# Reshaping an antibody interface against a phage head-tail connector protein

The target, a phage head-tail connector protein from Virgibacillus: MEVTEVKNILNNQNIDEGYLSTAIPLFIDYANNYCNQSYEANELPGGVKVFVAKACEYNMQKVGLKSFRMGEVSYSYETDFPKTLKDYLKPYRRVGFN

The starting antibody Fv: VH: QVQLQESGAEVMKPGASVKISCKATGYTFTEYDIEWMKQRPGGGLEYIGEIITHVSLTYYNEKFKGKATFTADTSSNTAYMQLSSLTSEDSAVYYCARSFSKADYWGQGTTLTVSS VL: DIELTQSPATLSVTPGDSVSLSCRASQSITNYLHWYQQKSHEPPRLLIKYVSKLMSGIPSRFSGSGSGTDFTLSINSVETEDFGMYFCGQSLLLPSTFGGGTKLEIK

The predicted pose of the binder on its target:
């Protein structure tokens, strides 16, 4: 999933690309863990893509700067999303012995 | 085997509406999107839009907003496209396709002829 | 919208020839480029996903290359079953778009 893809889904070209480059892989990993799946970053179902894009947006608006060190900027990353976001992931959840 | 079975050919009058069905078998319907494409004589393919089947979230190419409407019935594993206010410009073959970031398996196509 | 330009419009060849088909994007699509084959009276069939990944059951005489804006489908030693239309399609940005196609026909 590319930075430009997230901006396109959200219809928002003003999101910091450095932030998205870090957040996208983290929220793909979140979705894979939540679903017990191993989706590749460039081959995601539509519901996972929408989740990742909206999670990036939610996290940016909800949380601030995590740390500031030697000119580096980092964000705090949410690990507990609203039900309305997690509903995009529901059908991808693998049922069985997890 | 993954299969998408579309409804049969349609002959319609201008101003009418038509509903094309796409029944999916051989995979879990809610795990994939359904895309819709138009192909006119001369062979060019146009993306109409897509539906995320488990939440019925739709995206329409701006060119087809107001023309096409997508629905999905997860109990029957069937996606639908309705085309409204038909004109001769809507005469084409319409495909549904299963999507996982890209269209992989396509239906056989539905030929629509709009004639006065 | 991302425009995909395919060239040439038509390739007339003899079975056994090797050919290359071009697809050019109006902006970078990284590797989100796919190739489809469509024979007469059939739906398109996905041949190659993500530039170079052959779909299961596709003969090894087909290959894809490129990145960014320039992409190539190659067929080594064309067989009679290969004649038909070839489309490129991009899946990076909505709306998804297709090239105008290249017709591969017998000389």
């Amino acid at each position: 999933m590319e930075v430009t893809e997230v901006k396109n889904i959200l219809n928002n070209q003003n999101i910091d690309e450095g932030y998205l480059s870090t957040a996208i892989p983290l929220f793909i990993d979140y979705a894979n863990n939540y679903c017990n799946q191993s989706y590749e970053a460039n081959e995601l179902p539509g519901g996972v893509k929408v989740f990742v894009a909206k999670a990036c947006e939610y996290n940016m608006q909800k949380v601030g700067l995590k740390s500031f060190r030697m000119g580096e900027v980092s964000y705090s990353y949410e690990t507990d999303f609203p039900k309305t976001l997690k509903d995009y992931l529901k059908p991808y959840r693998r049922v069985g012995f997890n | 085997q993954v299969q998408l079975q579309e409804s049969g050919a349609e002959v319609m009058k201008p101003g009418a509406s038509v509903k094309i069905s796409c029944k999916a078998t051989g995979y879990t319907f809610t795990e994939y999107d359904i895309e819709w494409m138009k192909q006119r004589p001369g062979g060019g393919l146009e993306y109409i839009g897509e539906i995320i089947t488990h939440v019925s979230l739709t995206y329409y190419n701006e060119k087809f907003k107001g023309k096409a409407t997508f629905t999905a019935d997860t109990s029957s594993n069937t996606a639908y496209m309705q085309l409204s206010s038909l004109t001769s410009e809507d005469s084409a073959v319409y495909y549904c396709a299963r999507s996982f970031s890209k269209a992989d398996y396509w239906g056989q196509g539905t030929t629509l002829t709009v004639s006065s | 919208d991302i425009e995909l330009t395919q060239s040439p419009a038509t390739l007339s060849v003899t079975p056994g020839d090797s050919v290359s088909l071009s697809c050019r994007a109006s902006q970078s699509i990284t590797n989100y480029l796919h190739w489809y084959q469509q024979k007469s009276h059939e739906p398109p069939r996905l041949l190659i996903k993500y530039v170079s990944k052959l779909m299961s059951g596709i003969p090894s005489r087909f290959s894809g290359s490129g990145s960014g804006t320039d992409f190539t489908l190659s067929i080594n030693s064309v067989e009679t079953e290969d004649f038909g239309m070839y489309f490129c399609g991009q899946s990076l940005l909505l709306p998804s778009t297709f090239g105008g196609g290249t017709k591969l026909e017998i000389k």

Numbering is sequential along each chain. Antibody residues are labelled heavy or light, and all others belong to the target. The site joins the acidic N-terminus (M1 to I9), a loop running into a helix (Y39 to V50), and a stretch near the C-terminus (D87 to R94). The light chain covers the first, the heavy chain the last, and they share the middle.

Every structure and binding outcome here is predicted, not measured. Each variant is built on and compared with the template, the best design so far.

## CDR-H3 and the rim of the site

Heavy S101→I comes out far behind in the prediction. This CDR-H3 serine lightly brushes N42, E43, L44 and K49. With isoleucine the antibody cannot be placed reliably, perhaps because a bulky, branched side chain does not fit.

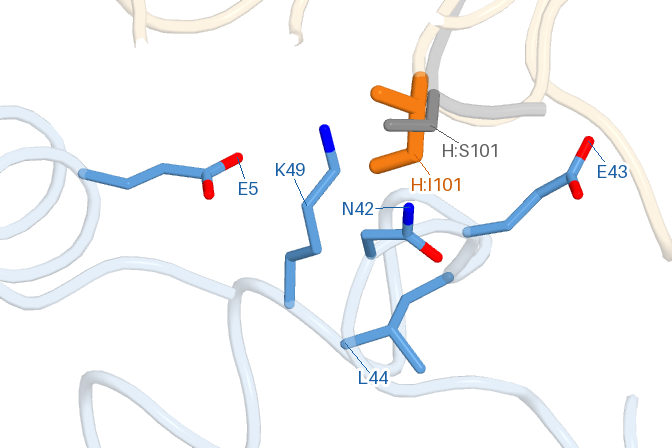
Heavy S101→I overlaid on the template's pose near N42, E43, L44 and K49, with the old side chain gray, the new one orange and target residues blue. These views use one predicted model apiece and draw its polar contacts as dashes; the text follows the consensus of the predictions, so the two can differ.

Light Y32→R is computed to be favorable and enters the template. The CDR-L1 tyrosine hydrogen-bonds to the M1 backbone and rests against E2 and N42. Arginine still touches N42 but forms salt bridges with E2 and E5, so its charge probably suits this acidic patch. Across the interface, heavy H54 gains a hydrogen bond to the D87 backbone.

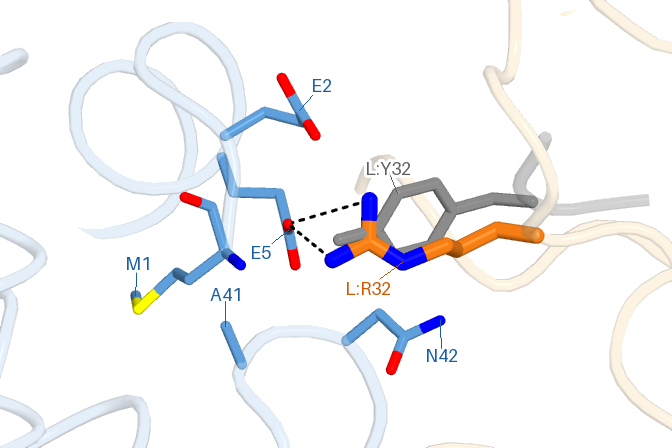
Light Y32→R with target M1, E2, E5 and N42.

The pair heavy T30→S / light L94→H comes out ahead in the prediction, and both swaps are kept. Heavy position 30 still grazes P91, and light position 94 still bonds to N8 through its own backbone. Light R32 adds a hydrogen bond to N42, but the swapped residues' contacts do not explain the gain.

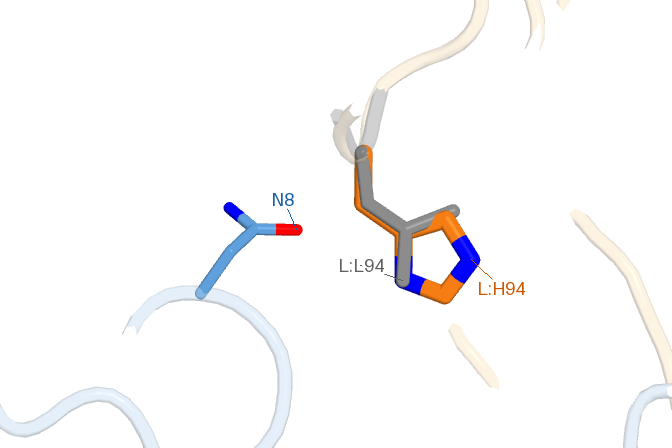
Light L94→H beside target N8.

## The central loop and its neighbors

With heavy D33→N, the prediction falls behind the template. Both CDR-H1 side chains only skim G46 and G47. Heavy F100 gains a backbone hydrogen bond to G46, but the heavy chain loses contacts with K49, V50 and Y92, suggesting that removing the charge shifts its seating.

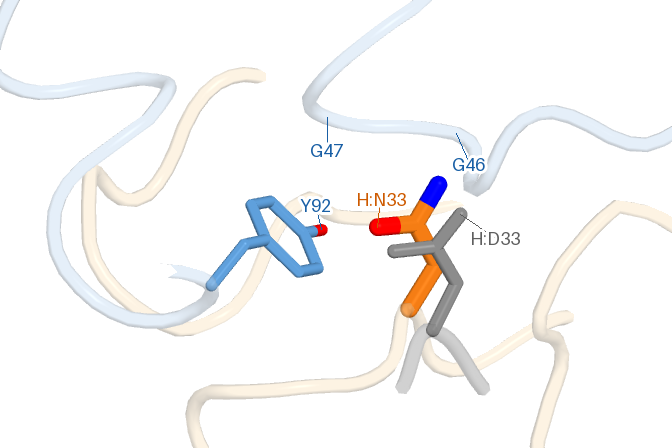
Heavy D33→N near target G46, G47 and Y92.

Heavy S101→G / light L92→F is computed to be strongly unfavorable. Glycine gives up the serine's hydrogen bond to K49, and neighboring heavy F100 loses L44. In CDR-L3, phenylalanine lies against E2 and E5 as leucine does. The contacts point toward a loosened CDR-H3, though neither swap is tested alone.

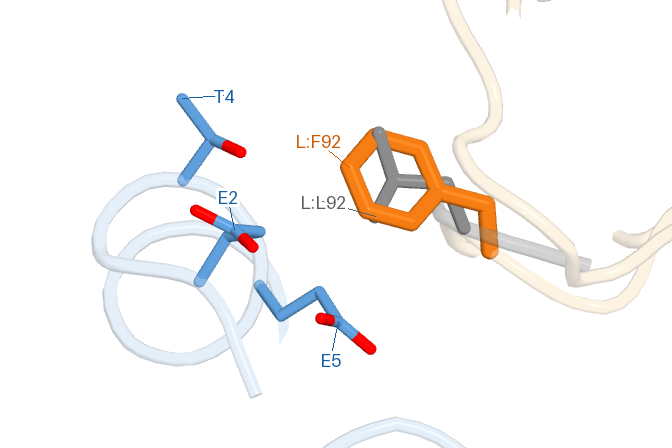
Light L92→F with target E2, T4 and E5.

The prediction puts heavy F100→L behind. Phenylalanine spreads across Y39, L44 and P45, whereas leucine reaches only P45. Hydrophobic character alone seems insufficient without the broad ring.

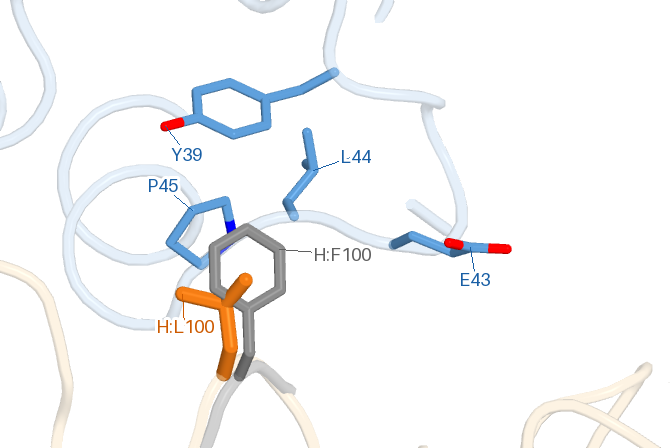
Heavy F100→L beside target Y39, L44 and P45.

Light R32→Y / light L92→F lands far behind in the prediction. No dependable complex emerges, so the new contacts are unknown. Tyrosine cannot make arginine's salt bridges to E2 and E5, a likely cost, and the larger residue at light position 92 may add to it.

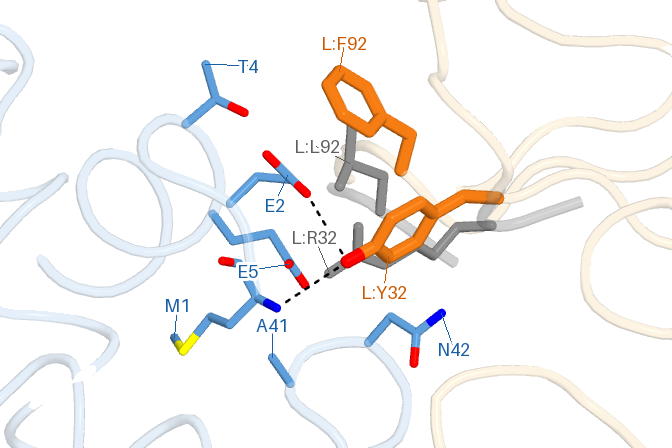
Light R32→Y / light L92→F near target E2, T4, E5 and N42.

For heavy F100→I / light R32→K, the computed effect is unfavorable. Isoleucine touches E43, L44 and P45 but misses Y39. Lysine holds E2 and N42 but not E5, perhaps because its single amine spans less than arginine's guanidinium group. A new salt bridge from heavy K102 to E43 does not rescue the variant.

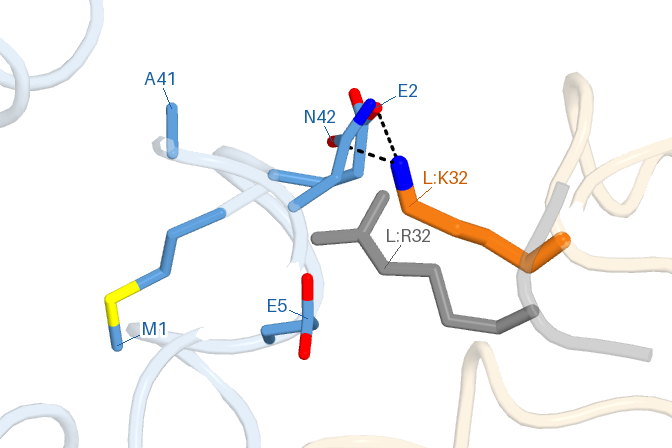
Light R32→K with target E2, E5 and N42.

Light R32→K / light Y50→G trails the template by a wide margin in the prediction. Here lysine makes no salt bridge, and glycine removes the CDR-L2 ring that lies against E43. That glutamate also trades light K53 for heavy K102 as its charged partner. The light chain appears to loosen at both acidic patches.

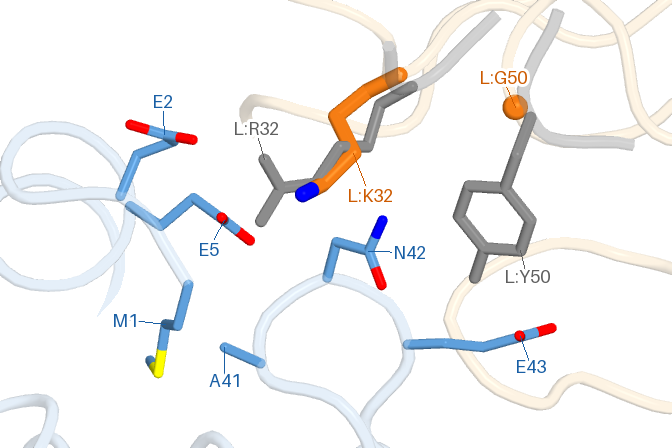
Light R32→K / light Y50→G near target E2, E5, N42 and E43.

Heavy F100→H / light H94→L is computed to be very unfavorable. The smaller, more polar histidine ring keeps P45 but loses Y39 and L44. The backbone bond from light position 94 to N8 survives, making the heavy swap the more visible suspect, although the return to leucine may contribute.

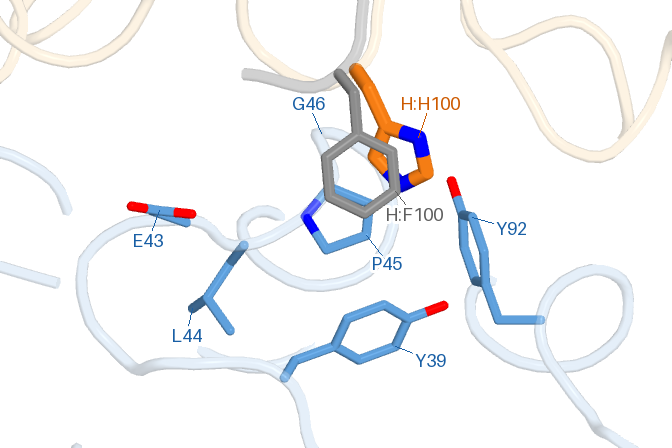
Heavy F100→H with target Y39, L44 and P45.

With heavy F100→D / heavy K102→M, the variant comes out far behind in the prediction and has no trustworthy placement. Heavy K102 lacks a steady partner in the template, so the likelier cause is a short, charged aspartate facing the nonpolar surfaces of Y39, L44 and P45.

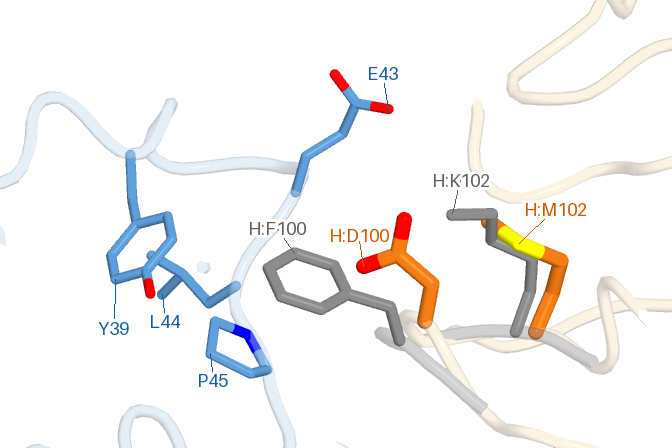
Heavy F100→D / heavy K102→M overlaid on the template's pose near target Y39, E43, L44 and P45.

The computed result for heavy I52→V / light R32→K is sharply unfavorable. The binding geometry is too uncertain to read. Valine may fall short of V50, which the CDR-H2 isoleucine touches, and lysine may fail to reproduce arginine's links to E2, E5 and N42.

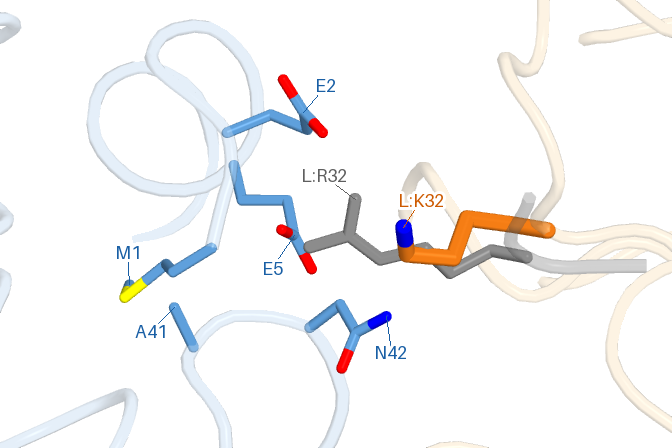
Light R32→K beside target M1, E2, E5 and N42.

Heavy S101→T comes out behind in the prediction. Threonine retains a hydroxyl but loses the hydrogen bond to K49, leaning on E43 and L44 instead, while heavy F100 loses L44. Together with the isoleucine and glycine variants, this suggests a position suited to serine's particular size and polarity.

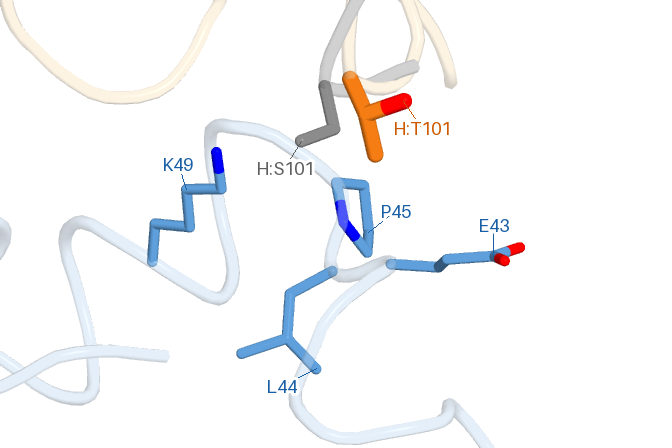
Heavy S101→T with target E43, L44, P45 and K49.

## The helix beginning at G46

Heavy D33→E is computed to be favorable and joins the template. Where aspartate hardly reaches the target, glutamate rests on G46 and hydrogen-bonds to its backbone. Heavy S101 also gains a bond to that backbone. Amide groups at the start of a helix often welcome a carboxylate, and the extra methylene plausibly supplies the reach.

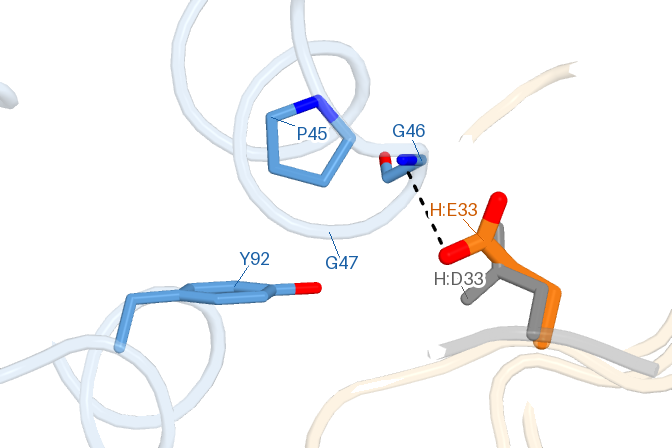
Heavy D33→E beside target P45, G46 and G47.

The prediction places heavy E33→T / heavy I52→Y far behind, without a reliable bound arrangement. Threonine is probably too short to replace glutamate at G46, and tyrosine may crowd the spot where isoleucine meets G47 and V50. Their effects cannot be separated.

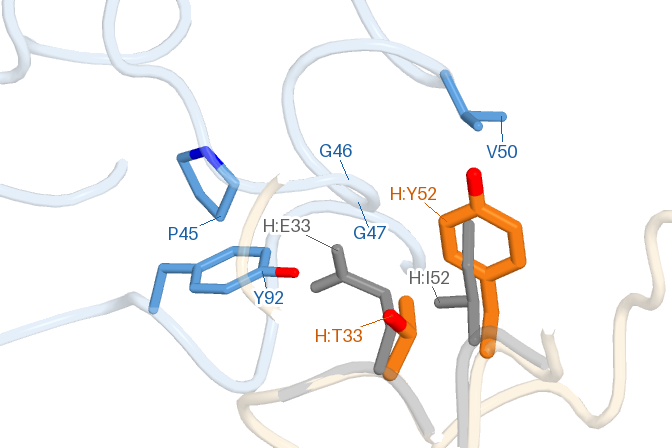
Heavy E33→T / heavy I52→Y overlaid on the template's pose near target G46, G47 and V50.

## Around Y88 and P91

Heavy S30→R / heavy I52→M is unfavorable by computation. Arginine, like serine, only grazes P91. Methionine keeps G47 and V50 and adds Y88, but heavy E33 loses its hold on G46 and heavy H54 loses Y92. The added packing may come at the expense of better contacts nearby.

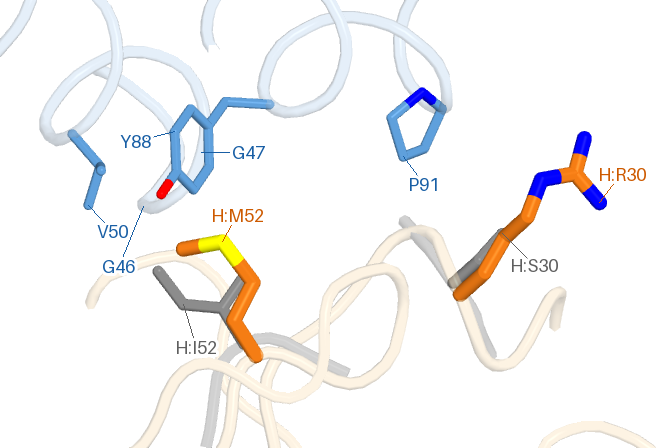
Heavy S30→R / heavy I52→M with target G47, V50, Y88 and P91.

Heavy E31→R / heavy L57→Y comes out ahead in the prediction and becomes the template. Glutamate simply rests on P91, while arginine hydrogen-bonds to the backbones of P91 and R93 and lies along P91 and Y92. In CDR-H2, tyrosine covers V50 and Y88 as leucine does. Arginine's ability to donate hydrogen bonds offers an explanation, but either swap could contribute.

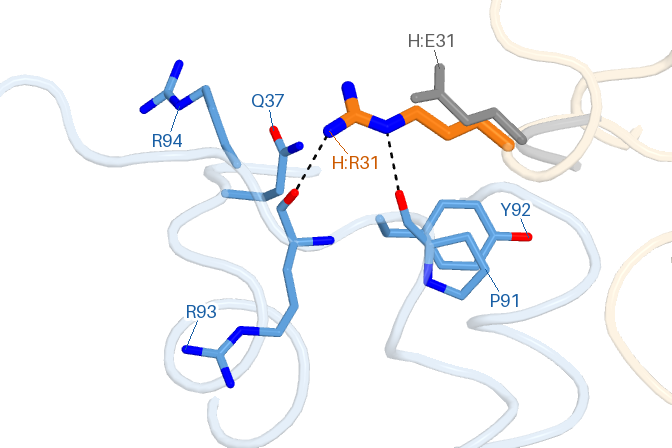
Heavy E31→R beside target P91, Y92 and R93.

## The light-chain edge

Light N31→T / light H94→K is computed to be about neutral, so the template stands. Threonine drops a faint contact with N42, and lysine preserves the backbone bond to N8. Light R32 loses its salt bridge to E2 and sits near the like-charged K49, so the contacts do not readily explain the even result.

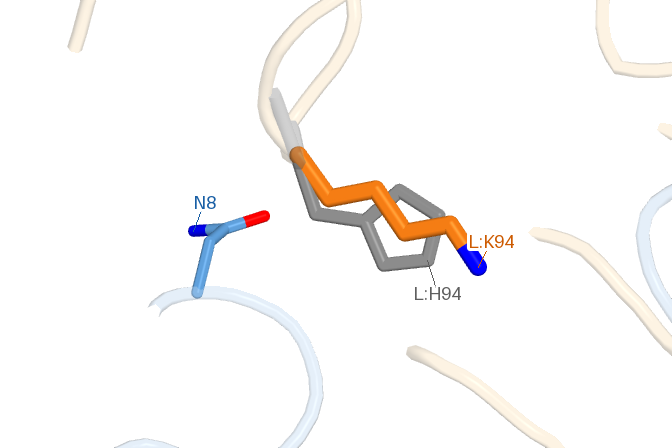
Light H94→K next to target N8.

## The interface as a whole

The best design overall: VH: QVQLQESGAEVMKPGASVKISCKATGYTFSRYEIEWMKQRPGGGLEYIGEIITHVSYTYYNEKFKGKATFTADTSSNTAYMQLSSLTSEDSAVYYCARSFSKADYWGQGTTLTVSS VL: DIELTQSPATLSVTPGDSVSLSCRASQSITNRLHWYQQKSHEPPRLLIKYVSKLMSGIPSRFSGSGSGTDFTLSINSVETEDFGMYFCGQSLLHPSTFGGGTKLEIK

It carries heavy T30→S / E31→R / D33→E / L57→Y and light Y32→R / L94→H, and it comes out far ahead of the starting antibody in the prediction, with a confidently modelled interface.

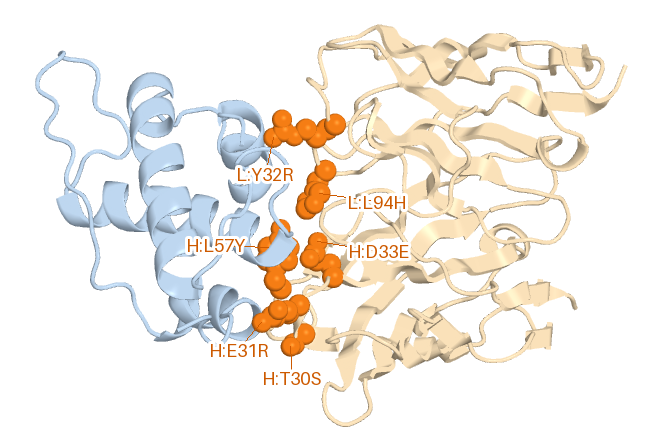
The final complex, with the target pale blue, the antibody pale orange and side chains that differ from the start as orange spheres.

At the acidic N-terminus, the predictions favor arginine at light position 32, bridging E2 and E5, with light L92 and light L93 packed alongside. At the central loop, they favor a broad nonpolar ring at heavy position 100 and a small serine at heavy position 101, while light Y50 and light K53 attend to E43. Heavy position 33 does best with glutamate, long enough to reach the G46 backbone. Toward Y88 and P91, heavy R31 and heavy Y57 are favored as a pair, beside the unchanged heavy H54.

The predictions disfavor shrinking heavy F100, enlarging heavy S101 or placing asparagine at heavy position 33. Variants that replace heavy I52, strip the ring from light Y50, enlarge light L92 or put lysine at light position 32 also fall behind, although those swaps appear only in combinations. In the models, this target prefers positive charge at its glutamates, aromatic cover over its nonpolar loop residues, and polar side chains sized to meet its exposed backbone.